A glutamate on one of the target's helices sits where the antibody's two chains meet, accepting hydrogen bonds from both. The target is a helix-turn-helix transcriptional regulator from Desulfobacter, possibly just one domain of it, and the binder is an antibody Fv. All structures and binding effects described here come from computation, not from measurement.

Target sequence: MSIKETLSVKLEKEYGPVTFGRALWAYRKGEEMTQTELAQALGISSSSLCDLEKGRTIPTVRRAAKIAKQLGQSEKMWVQLAVQDSFTDAGLNYRISVA

Starting antibody: VH: EVQLQESGPSLVKPSQTLSLTCSVTGDSVTSTDWSWIRKFPGNKLEYMGYISPSGSTYYHPSLKSRISITRDTSKNQHYLQLSSVTTEDTATYYCANHTGRYWGEGTLVTVSA VL: DIVLTQSPATLSVTPGDSVSLSCRASQSVYTQLHWYQQKSHESPRLLIKYASIRLSGIPSRFSGSGSGTDFTLSINSVETEDFGMYFCQQRYSLPWTFGGGTKLEIK

The two are predicted to dock like this:
Amino acid sequence: MSIKETLSVKLEKEYGPVTFGRALWAYRKGEEMTQTELAQALGISSSSLCDLEKGRTIPTVRRAAKIAKQLGQSEKMWVQLAVQDSFTDAGLNYRISVA
Amino acid sequence: EVQLQESGPSLVKPSQTLSLTCSVTGDSVTSTDWSWIRKFPGNKLEYMGYISPSGSTYYHPSLKSRISITRDTSKNQHYLQLSSVTTEDTATYYCANHTGRYWGEGTLVTVSA
Amino acid sequence: DIVLTQSPATLSVTPGDSVSLSCRASQSVYTQLHWYQQKSHESPRLLIKYASIRLSGIPSRFSGSGSGTDFTLSINSVETEDFGMYFCQQRYSLPWTFGGGTKLEIK
């Protein structure tokens, strides 16, 4: 399964239930990395990565864009996930799109 | 334990189609991306393309008009076809998994009249 | 395409020496830079992924460092089995590209 291709297709189809953390987890699994290894590649602690993947921490727009760049992924898609997570966390039932 | 093995003709005439098979054991041909890479005389490596679990493909832009990567899930194999070959296509051809952790042994293909 | 320039092209050393191999990218690849070893008549062997992550089974004398455009593969106390070709690869932007290689040879 291509993690980059599959993730892109899924995210474009499912804005609602897909979170930033779930997308990050899916990327890591496809690259056959441990949490420690991905954290090292991103320059963050393993506990911070775990928090991001579990959704305990929602990244800022700036942090989401940086992570997308570091992973060679679409900034638009990853920023949209982070913003949507923030709205969901606030109890706001809006669908967010980045043009 | 994943193992990859290339097979196919070692000599191809100019203008013909080069066809290679990669046989996969220890993993499914639909579990990840499967790649083709070639190494030219003089140690230049070129990433040629991949086929994804969904069957979607990526091809190097310089090869896009001549390359085809396909698969047969019942045989657990994926294939490289390169049409209209010239002597500049002489290289050792490798198949590999997505991460580059596992490579086949490589097969030298010589394009010569 | 992102061009990777490896230097030196050839590095002649005595076993026991410590060495550094350079890979420079024409634009930032962040940490998406990987190192392969290829000995004569063998397939490439992935040593380091994501600039600094050593794969399981790779001797601890191999280490990688760098980010952005400048990357280094270091080998502390070269052993006789380490001689061969070393290639860097970027996987940041398609098409993924390789460097021209550094040949590590016995002096």

Heavy-chain residues carry the prefix H:, light-chain residues L:, and target residues none. Numbering is sequential along each chain, not by an antibody scheme.

That glutamate is Glu31, and its starting partners are H:His98 and L:Tyr50. Nearby, H:Thr99 hydrogen-bonds to Glu32, and the framework residue L:Lys49 forms a salt bridge with Glu37. L:Tyr30, L:Gln32 and L:Tyr92 meet the stretch from Lys69 to Gly72, while CDR-H2 reaches Glu5. Each mutant is built on and compared with the parent sequence, meaning the best design so far.

Following L:Thr31 to Asp and L:Ser52 to Asp, the complex shows greatly impaired predicted binding. In the parent, the CDR-L1 threonine grazes Ala41 and the CDR-L2 serine hydrogen-bonds to Gln40. The mutant has no reliable pose, so its contacts are unknown. Adding negative charge near a helix that already carries Glu37 may be unfavorable.

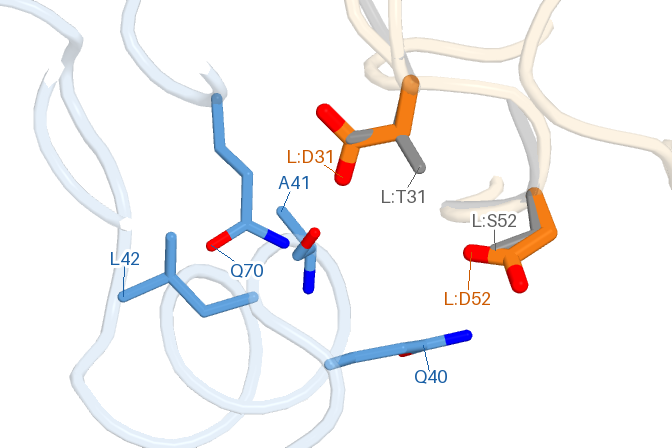
L:Thr31 to Asp and L:Ser52 to Asp are overlaid on the parent's pose near Gln40 and Ala41, with old side chains gray, new ones orange and target residues blue. In every panel, a dashed line is a polar contact in that particular model; some don't hold up in repeat predictions, and the text doesn't count them.

In comparison to the parent sequence, the mutant carrying H:His98 to Gln and L:Tyr30 to Ser shows a large predicted loss of affinity. The CDR-H3 histidine bonds to Glu31 in the parent, and the CDR-L1 tyrosine lies against Lys69 and Gln70. Separate parts of the interface change at once and no dependable complex emerges, so the cost cannot be apportioned.

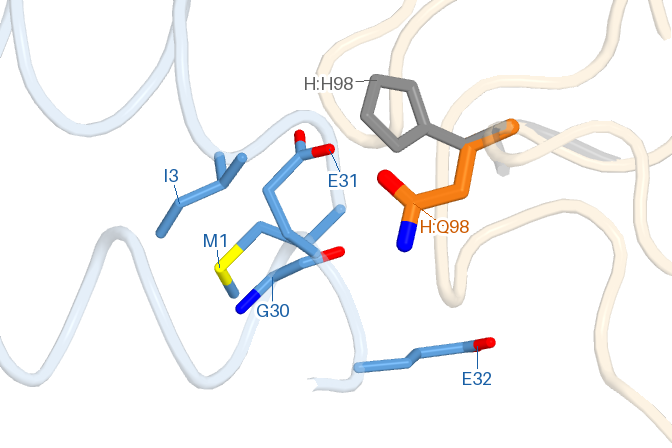
H:His98 to Gln is overlaid on the parent's pose near Gly30, Glu31 and Glu32.

With the parent sequence as the baseline, H:Ser54 to Ile together with H:His98 to Arg lowers computed affinity. Isoleucine lacks the hydroxyl with which the CDR-H2 serine bonds to Glu5. Arginine could in principle pair with Glu31, but the mutant's placement is too uncertain to show whether it does.

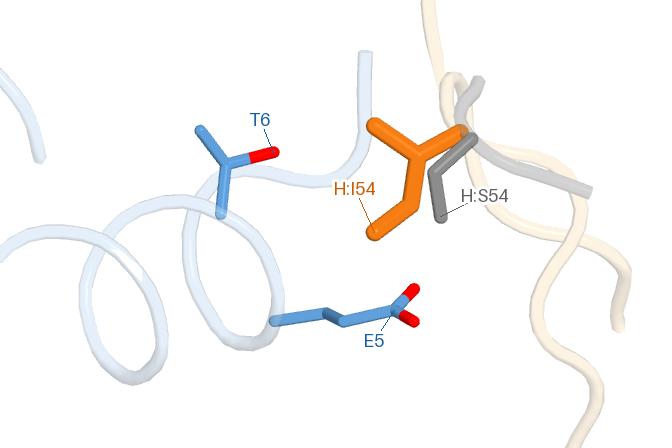
H:Ser54 to Ile is overlaid on the parent's pose beside Glu5 and Thr6.

For L:Val29 to Ile with L:Ile53 to Phe, predicted binding is higher. L:29, in CDR-L1, makes no consistent target contact in either form. In CDR-L2, isoleucine rests on Glu37, whereas the broader phenylalanine covers Gln40 too. Elsewhere, L:Tyr92 gains a hydrogen bond to the Lys69 backbone, while H:Thr99 loses its bond to Glu32, L:Gln32 its bond to the Leu71 backbone, and L:Tyr50 its bond to Tyr27. Wider packing may outweigh those losses, although neither substitution is tested alone. Both enter the parent sequence.

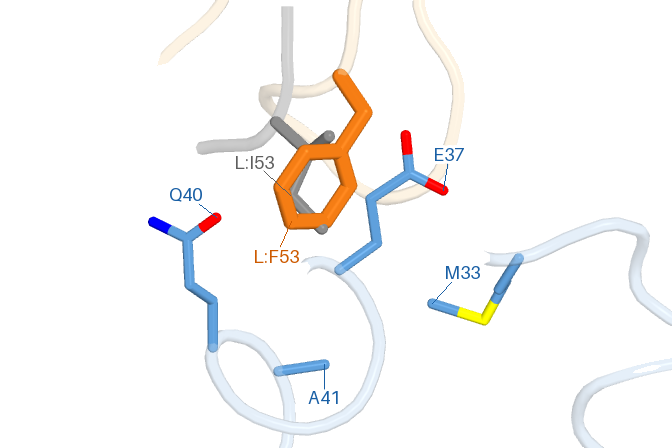
L:Ile53 to Phe is shown with Met33, Glu37, Gln40 and Ala41.

Following L:Tyr50 to Trp, the complex shows greatly improved modelled binding. This CDR-L2 tyrosine bonds to Glu31 and leans on Glu31 and Met33; tryptophan instead packs against Tyr27, Met33 and Ala41. The pose shifts, L:Gln32 regains its bond to the Leu71 backbone, L:Phe53 reaches Met33, and L:Tyr92 settles against Leu71. The larger ring probably fills this mostly nonpolar patch better and seats its neighbors more closely. The substitution is carried forward.

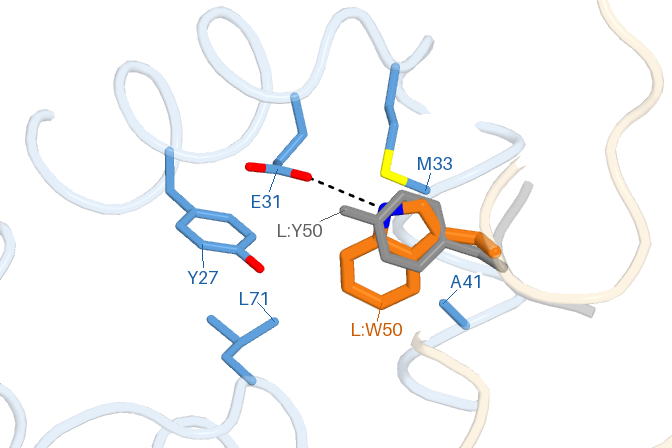
L:Tyr50 to Trp is shown among Tyr27, Glu31, Met33, Ala41 and Leu71.

Compared with this new parent sequence, the mutant carrying H:Ser52 to Trp shows a steep loss of predicted affinity. The CDR-H2 serine has no persistent target contact at this stage, and the mutant yields no trustworthy pose. Lost contacts therefore do not explain the result; the bulky ring may crowd the target or disturb its own loop.

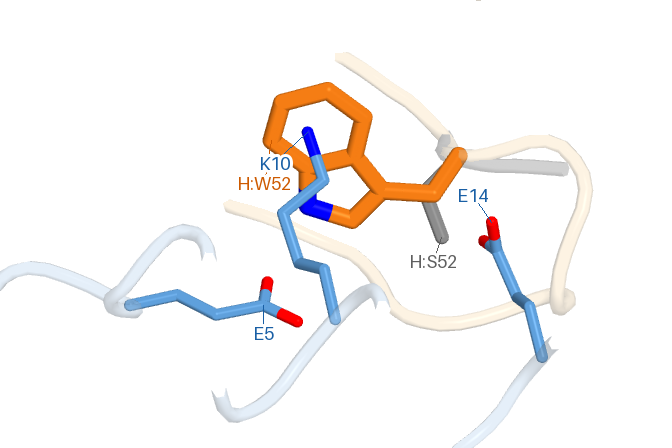
H:Ser52 to Trp is overlaid on the parent's pose near Glu5, Lys10 and Glu14.

Against the same baseline, H:Pro53 to Ile with L:Arg91 to Asn sharply lowers expected affinity. The CDR-H2 proline has no regular target partner, the CDR-L3 arginine only brushes Glu31, and the mutant cannot be placed with confidence. Proline may be holding its loop in shape, and arginine may supply useful positive charge near the glutamate.

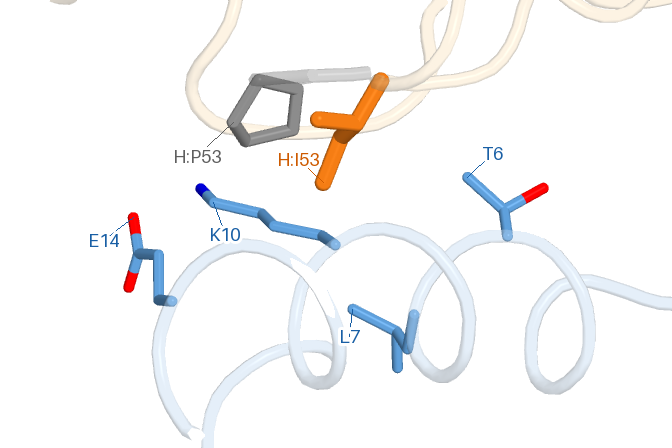
H:Pro53 to Ile is shown near Thr6, Leu7, Lys10 and Glu14.

For L:Tyr30 to Ser with L:Trp50 to Tyr, predicted binding is much lower. Serine touches Gln70 and bonds to its backbone, but no longer covers Lys69. The restored L:Tyr50 bonds to Glu31 and packs on Glu31 and Met33, giving up Tyr27 and Ala41. The contacts that L:Gln32, L:Phe53 and L:Tyr92 gained alongside tryptophan vanish too. The new hydrogen bonds seem a poor trade for the lost aromatic packing.

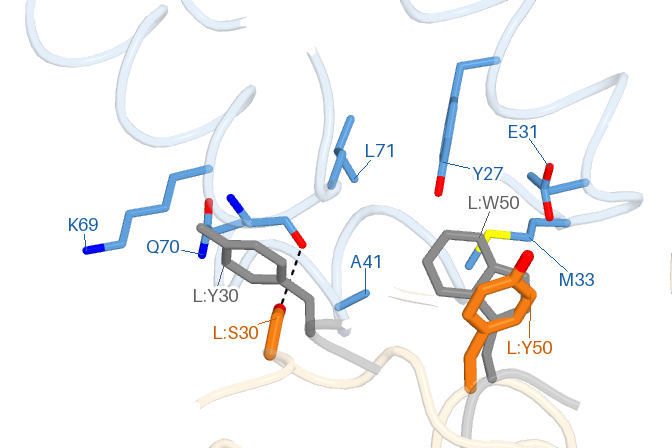
L:Trp50 to Tyr and L:Tyr30 to Ser are shown with Tyr27, Glu31, Met33, Ala41, Lys69 and Gln70.

Following L:Tyr30 to Lys and L:Tyr92 to Thr, the complex shows severely impaired computed binding. In the parent, these tyrosines together cover Lys69 through Gly72, where a helix ends, and L:Tyr92 in CDR-L3 bonds to the Lys69 backbone. No credible pose remains. Both rings are gone, and the new lysine might also repel Lys69.

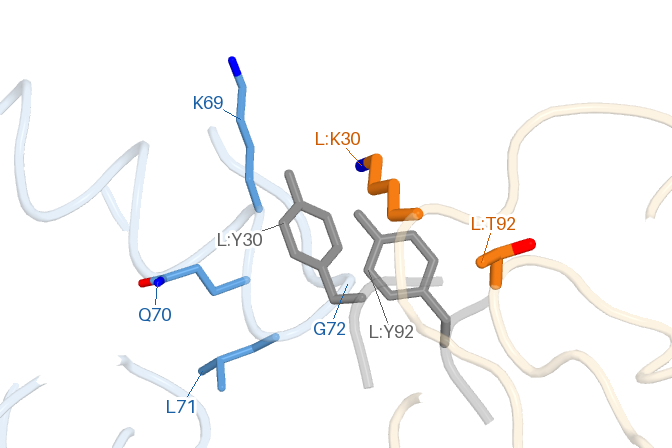
L:Tyr92 to Thr and L:Tyr30 to Lys are shown beside Lys69, Gln70, Leu71 and Gly72.

In comparison to the parent sequence, the mutant carrying H:His98 to Arg and L:Gln32 to Asn shows a predicted gain in affinity. Arginine turns the hydrogen bond with Glu31 into a salt bridge, and L:Trp50 now packs on Glu31 as well. In CDR-L1, the shorter asparagine gives up glutamine's bonds to the Gln70 and Leu71 backbones and only skims Tyr27 and Leu71. Charge pairing is a plausible benefit, but the gain belongs to the two substitutions together, and both are kept. Arginine fared differently beside H:Ile54 in an earlier parent, so context matters.

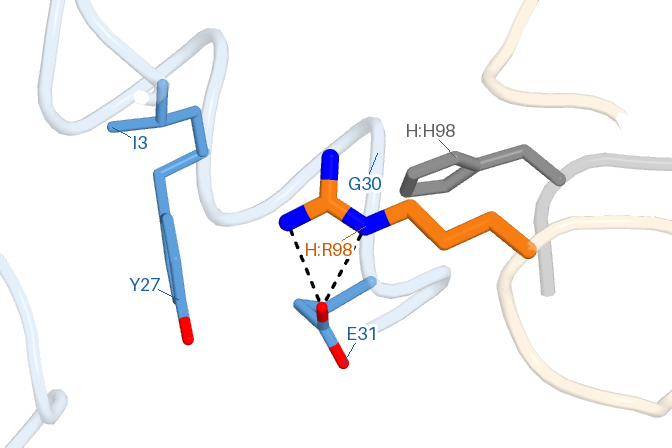
H:His98 to Arg is shown with Ile3, Tyr27, Gly30 and Glu31.

With the updated parent sequence as the baseline, L:Tyr30 to Glu greatly lowers modelled affinity. Glutamate might seem a natural partner for Lys69, yet the mutant finds no convincing pose. This single substitution suggests that the tyrosine's flat surface against Lys69 and Gln70 matters more than an opposite charge.

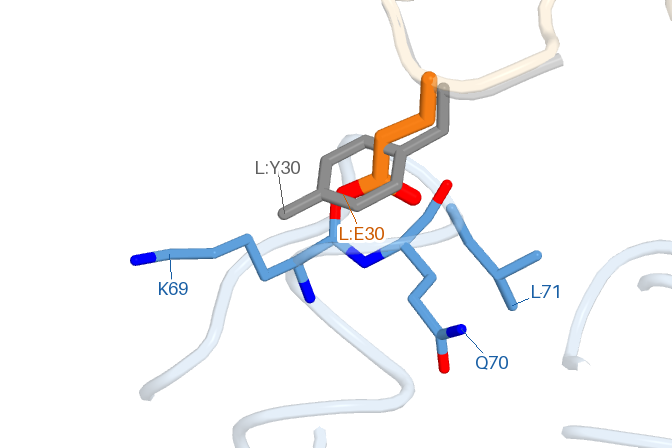
L:Tyr30 to Glu is overlaid on the parent's pose beside Lys69, Gln70 and Leu71.

For H:Arg101 to Glu with L:Thr31 to Val, predicted binding is far lower. The CDR-H3 arginine forms a salt bridge with Glu32 in the parent, while the threonine makes only glancing contact with Ala41. The mutant's pose is unresolved. Repulsion between glutamates is a likely cause, though valine may contribute.

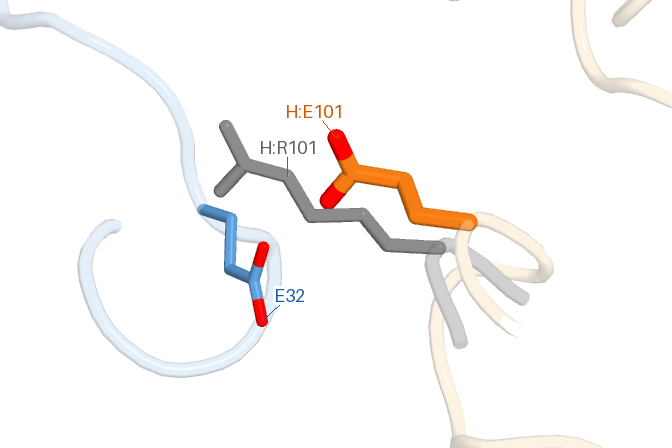
H:Arg101 to Glu is shown next to Glu32.

Following H:Arg98 to His and L:Phe53 to Leu, the complex shows markedly impaired predicted binding. Histidine returns to a hydrogen bond with Glu31 in place of the salt bridge. Leucine keeps Glu37 but loses the ring's packing on Met33 and Gln40. L:Ser52 picks up a hydrogen bond to Gln40, which apparently does not compensate.

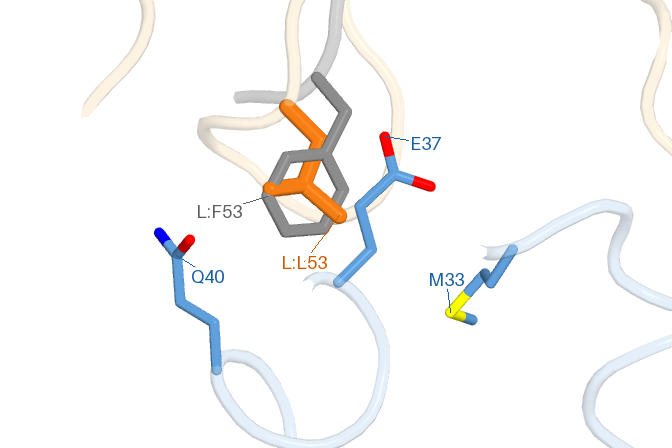
L:Phe53 to Leu is shown with Met33, Glu37 and Gln40.

Relative to the parent sequence, the mutant carrying H:Asp33 to Asn and H:Arg98 to His shows essentially no change in computed affinity. In CDR-H1, aspartate lightly touches Thr6, and asparagine just reaches Met1 and Thr6. Histidine again hydrogen-bonds to Glu31. Unless asparagine masks a loss, histidine serves about as well as arginine here, which points to leucine as the main cost in the previous mutant. The parent stays as it is.

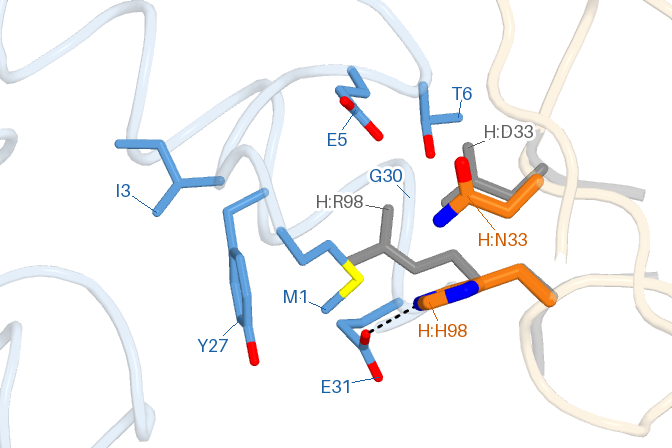
H:Arg98 to His and H:Asp33 to Asn are shown with Met1, Thr6, Gly30 and Glu31.

Taking the parent sequence as the baseline, H:Arg98 to Asn lowers predicted affinity. Asparagine bonds to the Gly30 backbone, and the salt bridge with Glu31 is lost. Since histidine and arginine both engage Glu31, reaching that carboxylate seems to be what counts at this position.

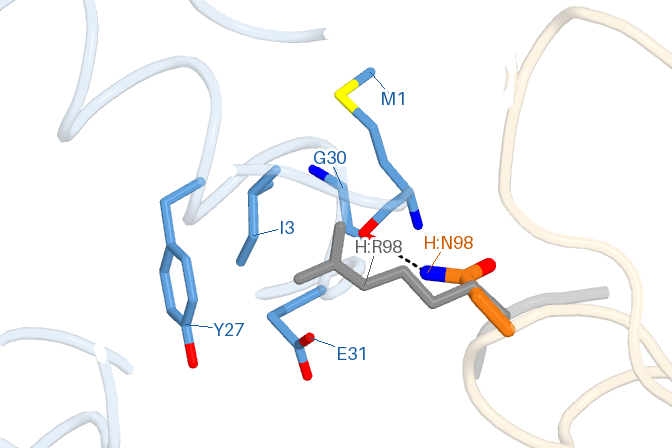
H:Arg98 to Asn is shown near Tyr27, Gly30 and Glu31.

For L:Phe53 to Gly with L:Tyr92 to Phe, expected binding is much lower. Glycine removes the side chain lying across Met33, Glu37 and Gln40. Phenylalanine keeps a ring like the one resting on Lys69, Leu71 and Gly72, but has no hydroxyl to offer the Lys69 backbone. With no reliable pose for the mutant, either loss could be responsible.

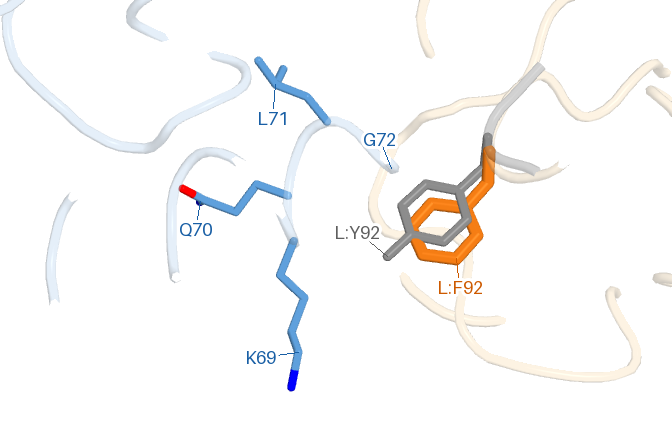
L:Tyr92 to Phe is overlaid on the parent's pose near Lys69, Leu71 and Gly72.

Following H:Tyr50 to Glu and L:Tyr30 to Thr, the complex shows impaired modelled binding. In CDR-H2, tyrosine packs against Met1, whereas glutamate touches Ile3. Threonine behaves as serine did at L:30, contacting Gln70 and bonding to its backbone while leaving Lys69 uncovered. Again a small polar residue appears not to replace the ring, although the heavy-chain substitution may share the cost.

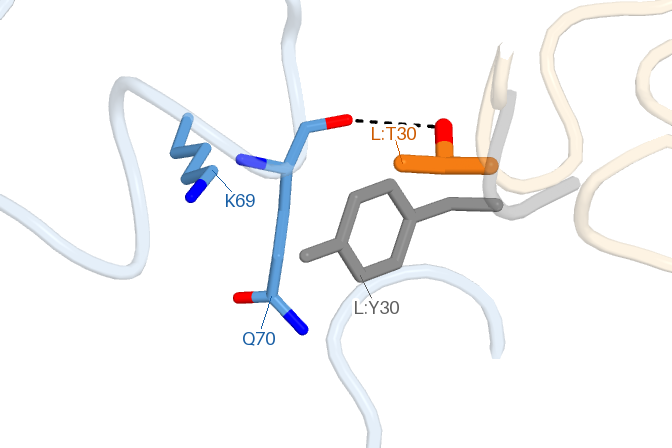
L:Tyr30 to Thr is shown with Lys69 and Gln70.

In comparison to the parent sequence, the mutant carrying L:Leu94 to Asn shows no appreciable change in predicted affinity. The CDR-L3 leucine scarcely reaches Met1, and asparagine has no lasting contact. H:Arg98 gains a bond to the Gly30 backbone, while L:Trp50 loses its packing on Ala41. This peripheral position seems tolerant, and the substitution is not adopted.

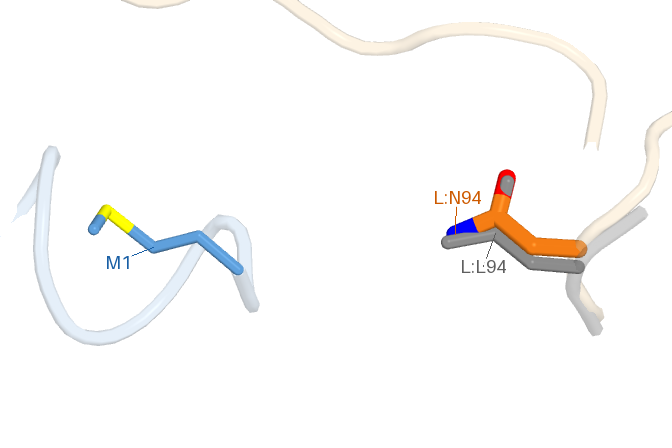
L:Leu94 to Asn is shown near Met1.

The best design overall carries H:His98 to Arg, L:Val29 to Ile, L:Gln32 to Asn, L:Tyr50 to Trp and L:Ile53 to Phe. It is predicted to bind far better than the starting antibody, with a confidently modelled interface.

Final antibody: VH: EVQLQESGPSLVKPSQTLSLTCSVTGDSVTSTDWSWIRKFPGNKLEYMGYISPSGSTYYHPSLKSRISITRDTSKNQHYLQLSSVTTEDTATYYCANRTGRYWGEGTLVTVSA VL: DIVLTQSPATLSVTPGDSVSLSCRASQSIYTNLHWYQQKSHESPRLLIKWASFRLSGIPSRFSGSGSGTDFTLSINSVETEDFGMYFCQQRYSLPWTFGGGTKLEIK

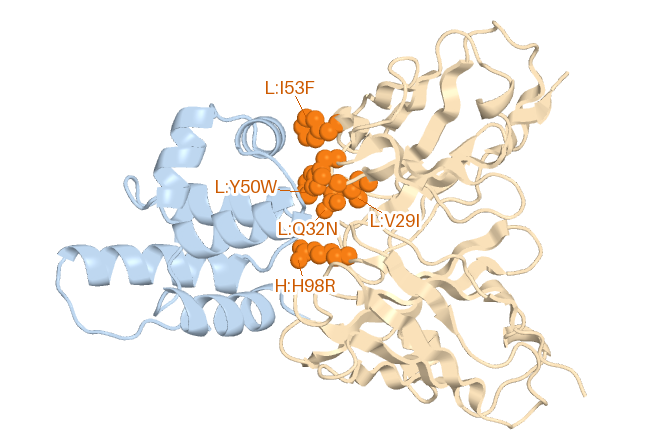
The whole final complex is shown with the target pale blue, the binder pale orange and the side chains that differ from the start as orange spheres.

Against this target, the predictions favor broad aromatic packing combined with positive charge facing the glutamates. The clearest preference is tryptophan at L:50, covering Tyr27, Met33 and Ala41 and, in the final model, also hydrogen-bonding to Glu31. Tyrosine at L:30 covers Lys69 and Gln70, and every mutant replacing it fares worse. Phenylalanine at L:53 across Met33, Glu37 and Gln40 and tyrosine at L:92 against Lys69, Leu71 and Gly72 also look valuable, though they are changed only alongside other positions.

On the acidic side, the predictions favor a residue at H:98 that reaches Glu31, either arginine or possibly histidine. In the final model L:Arg91 also pairs with Glu31, H:Arg101 with Glu32 and L:Lys49 with Glu37, while H:Thr99 bonds to Glu32. They disfavor tryptophan at H:52, where serine ends up against Thr6, as well as new acidic side chains near the target's glutamates and trading an interface ring for a small polar residue, even one that gains a hydrogen bond.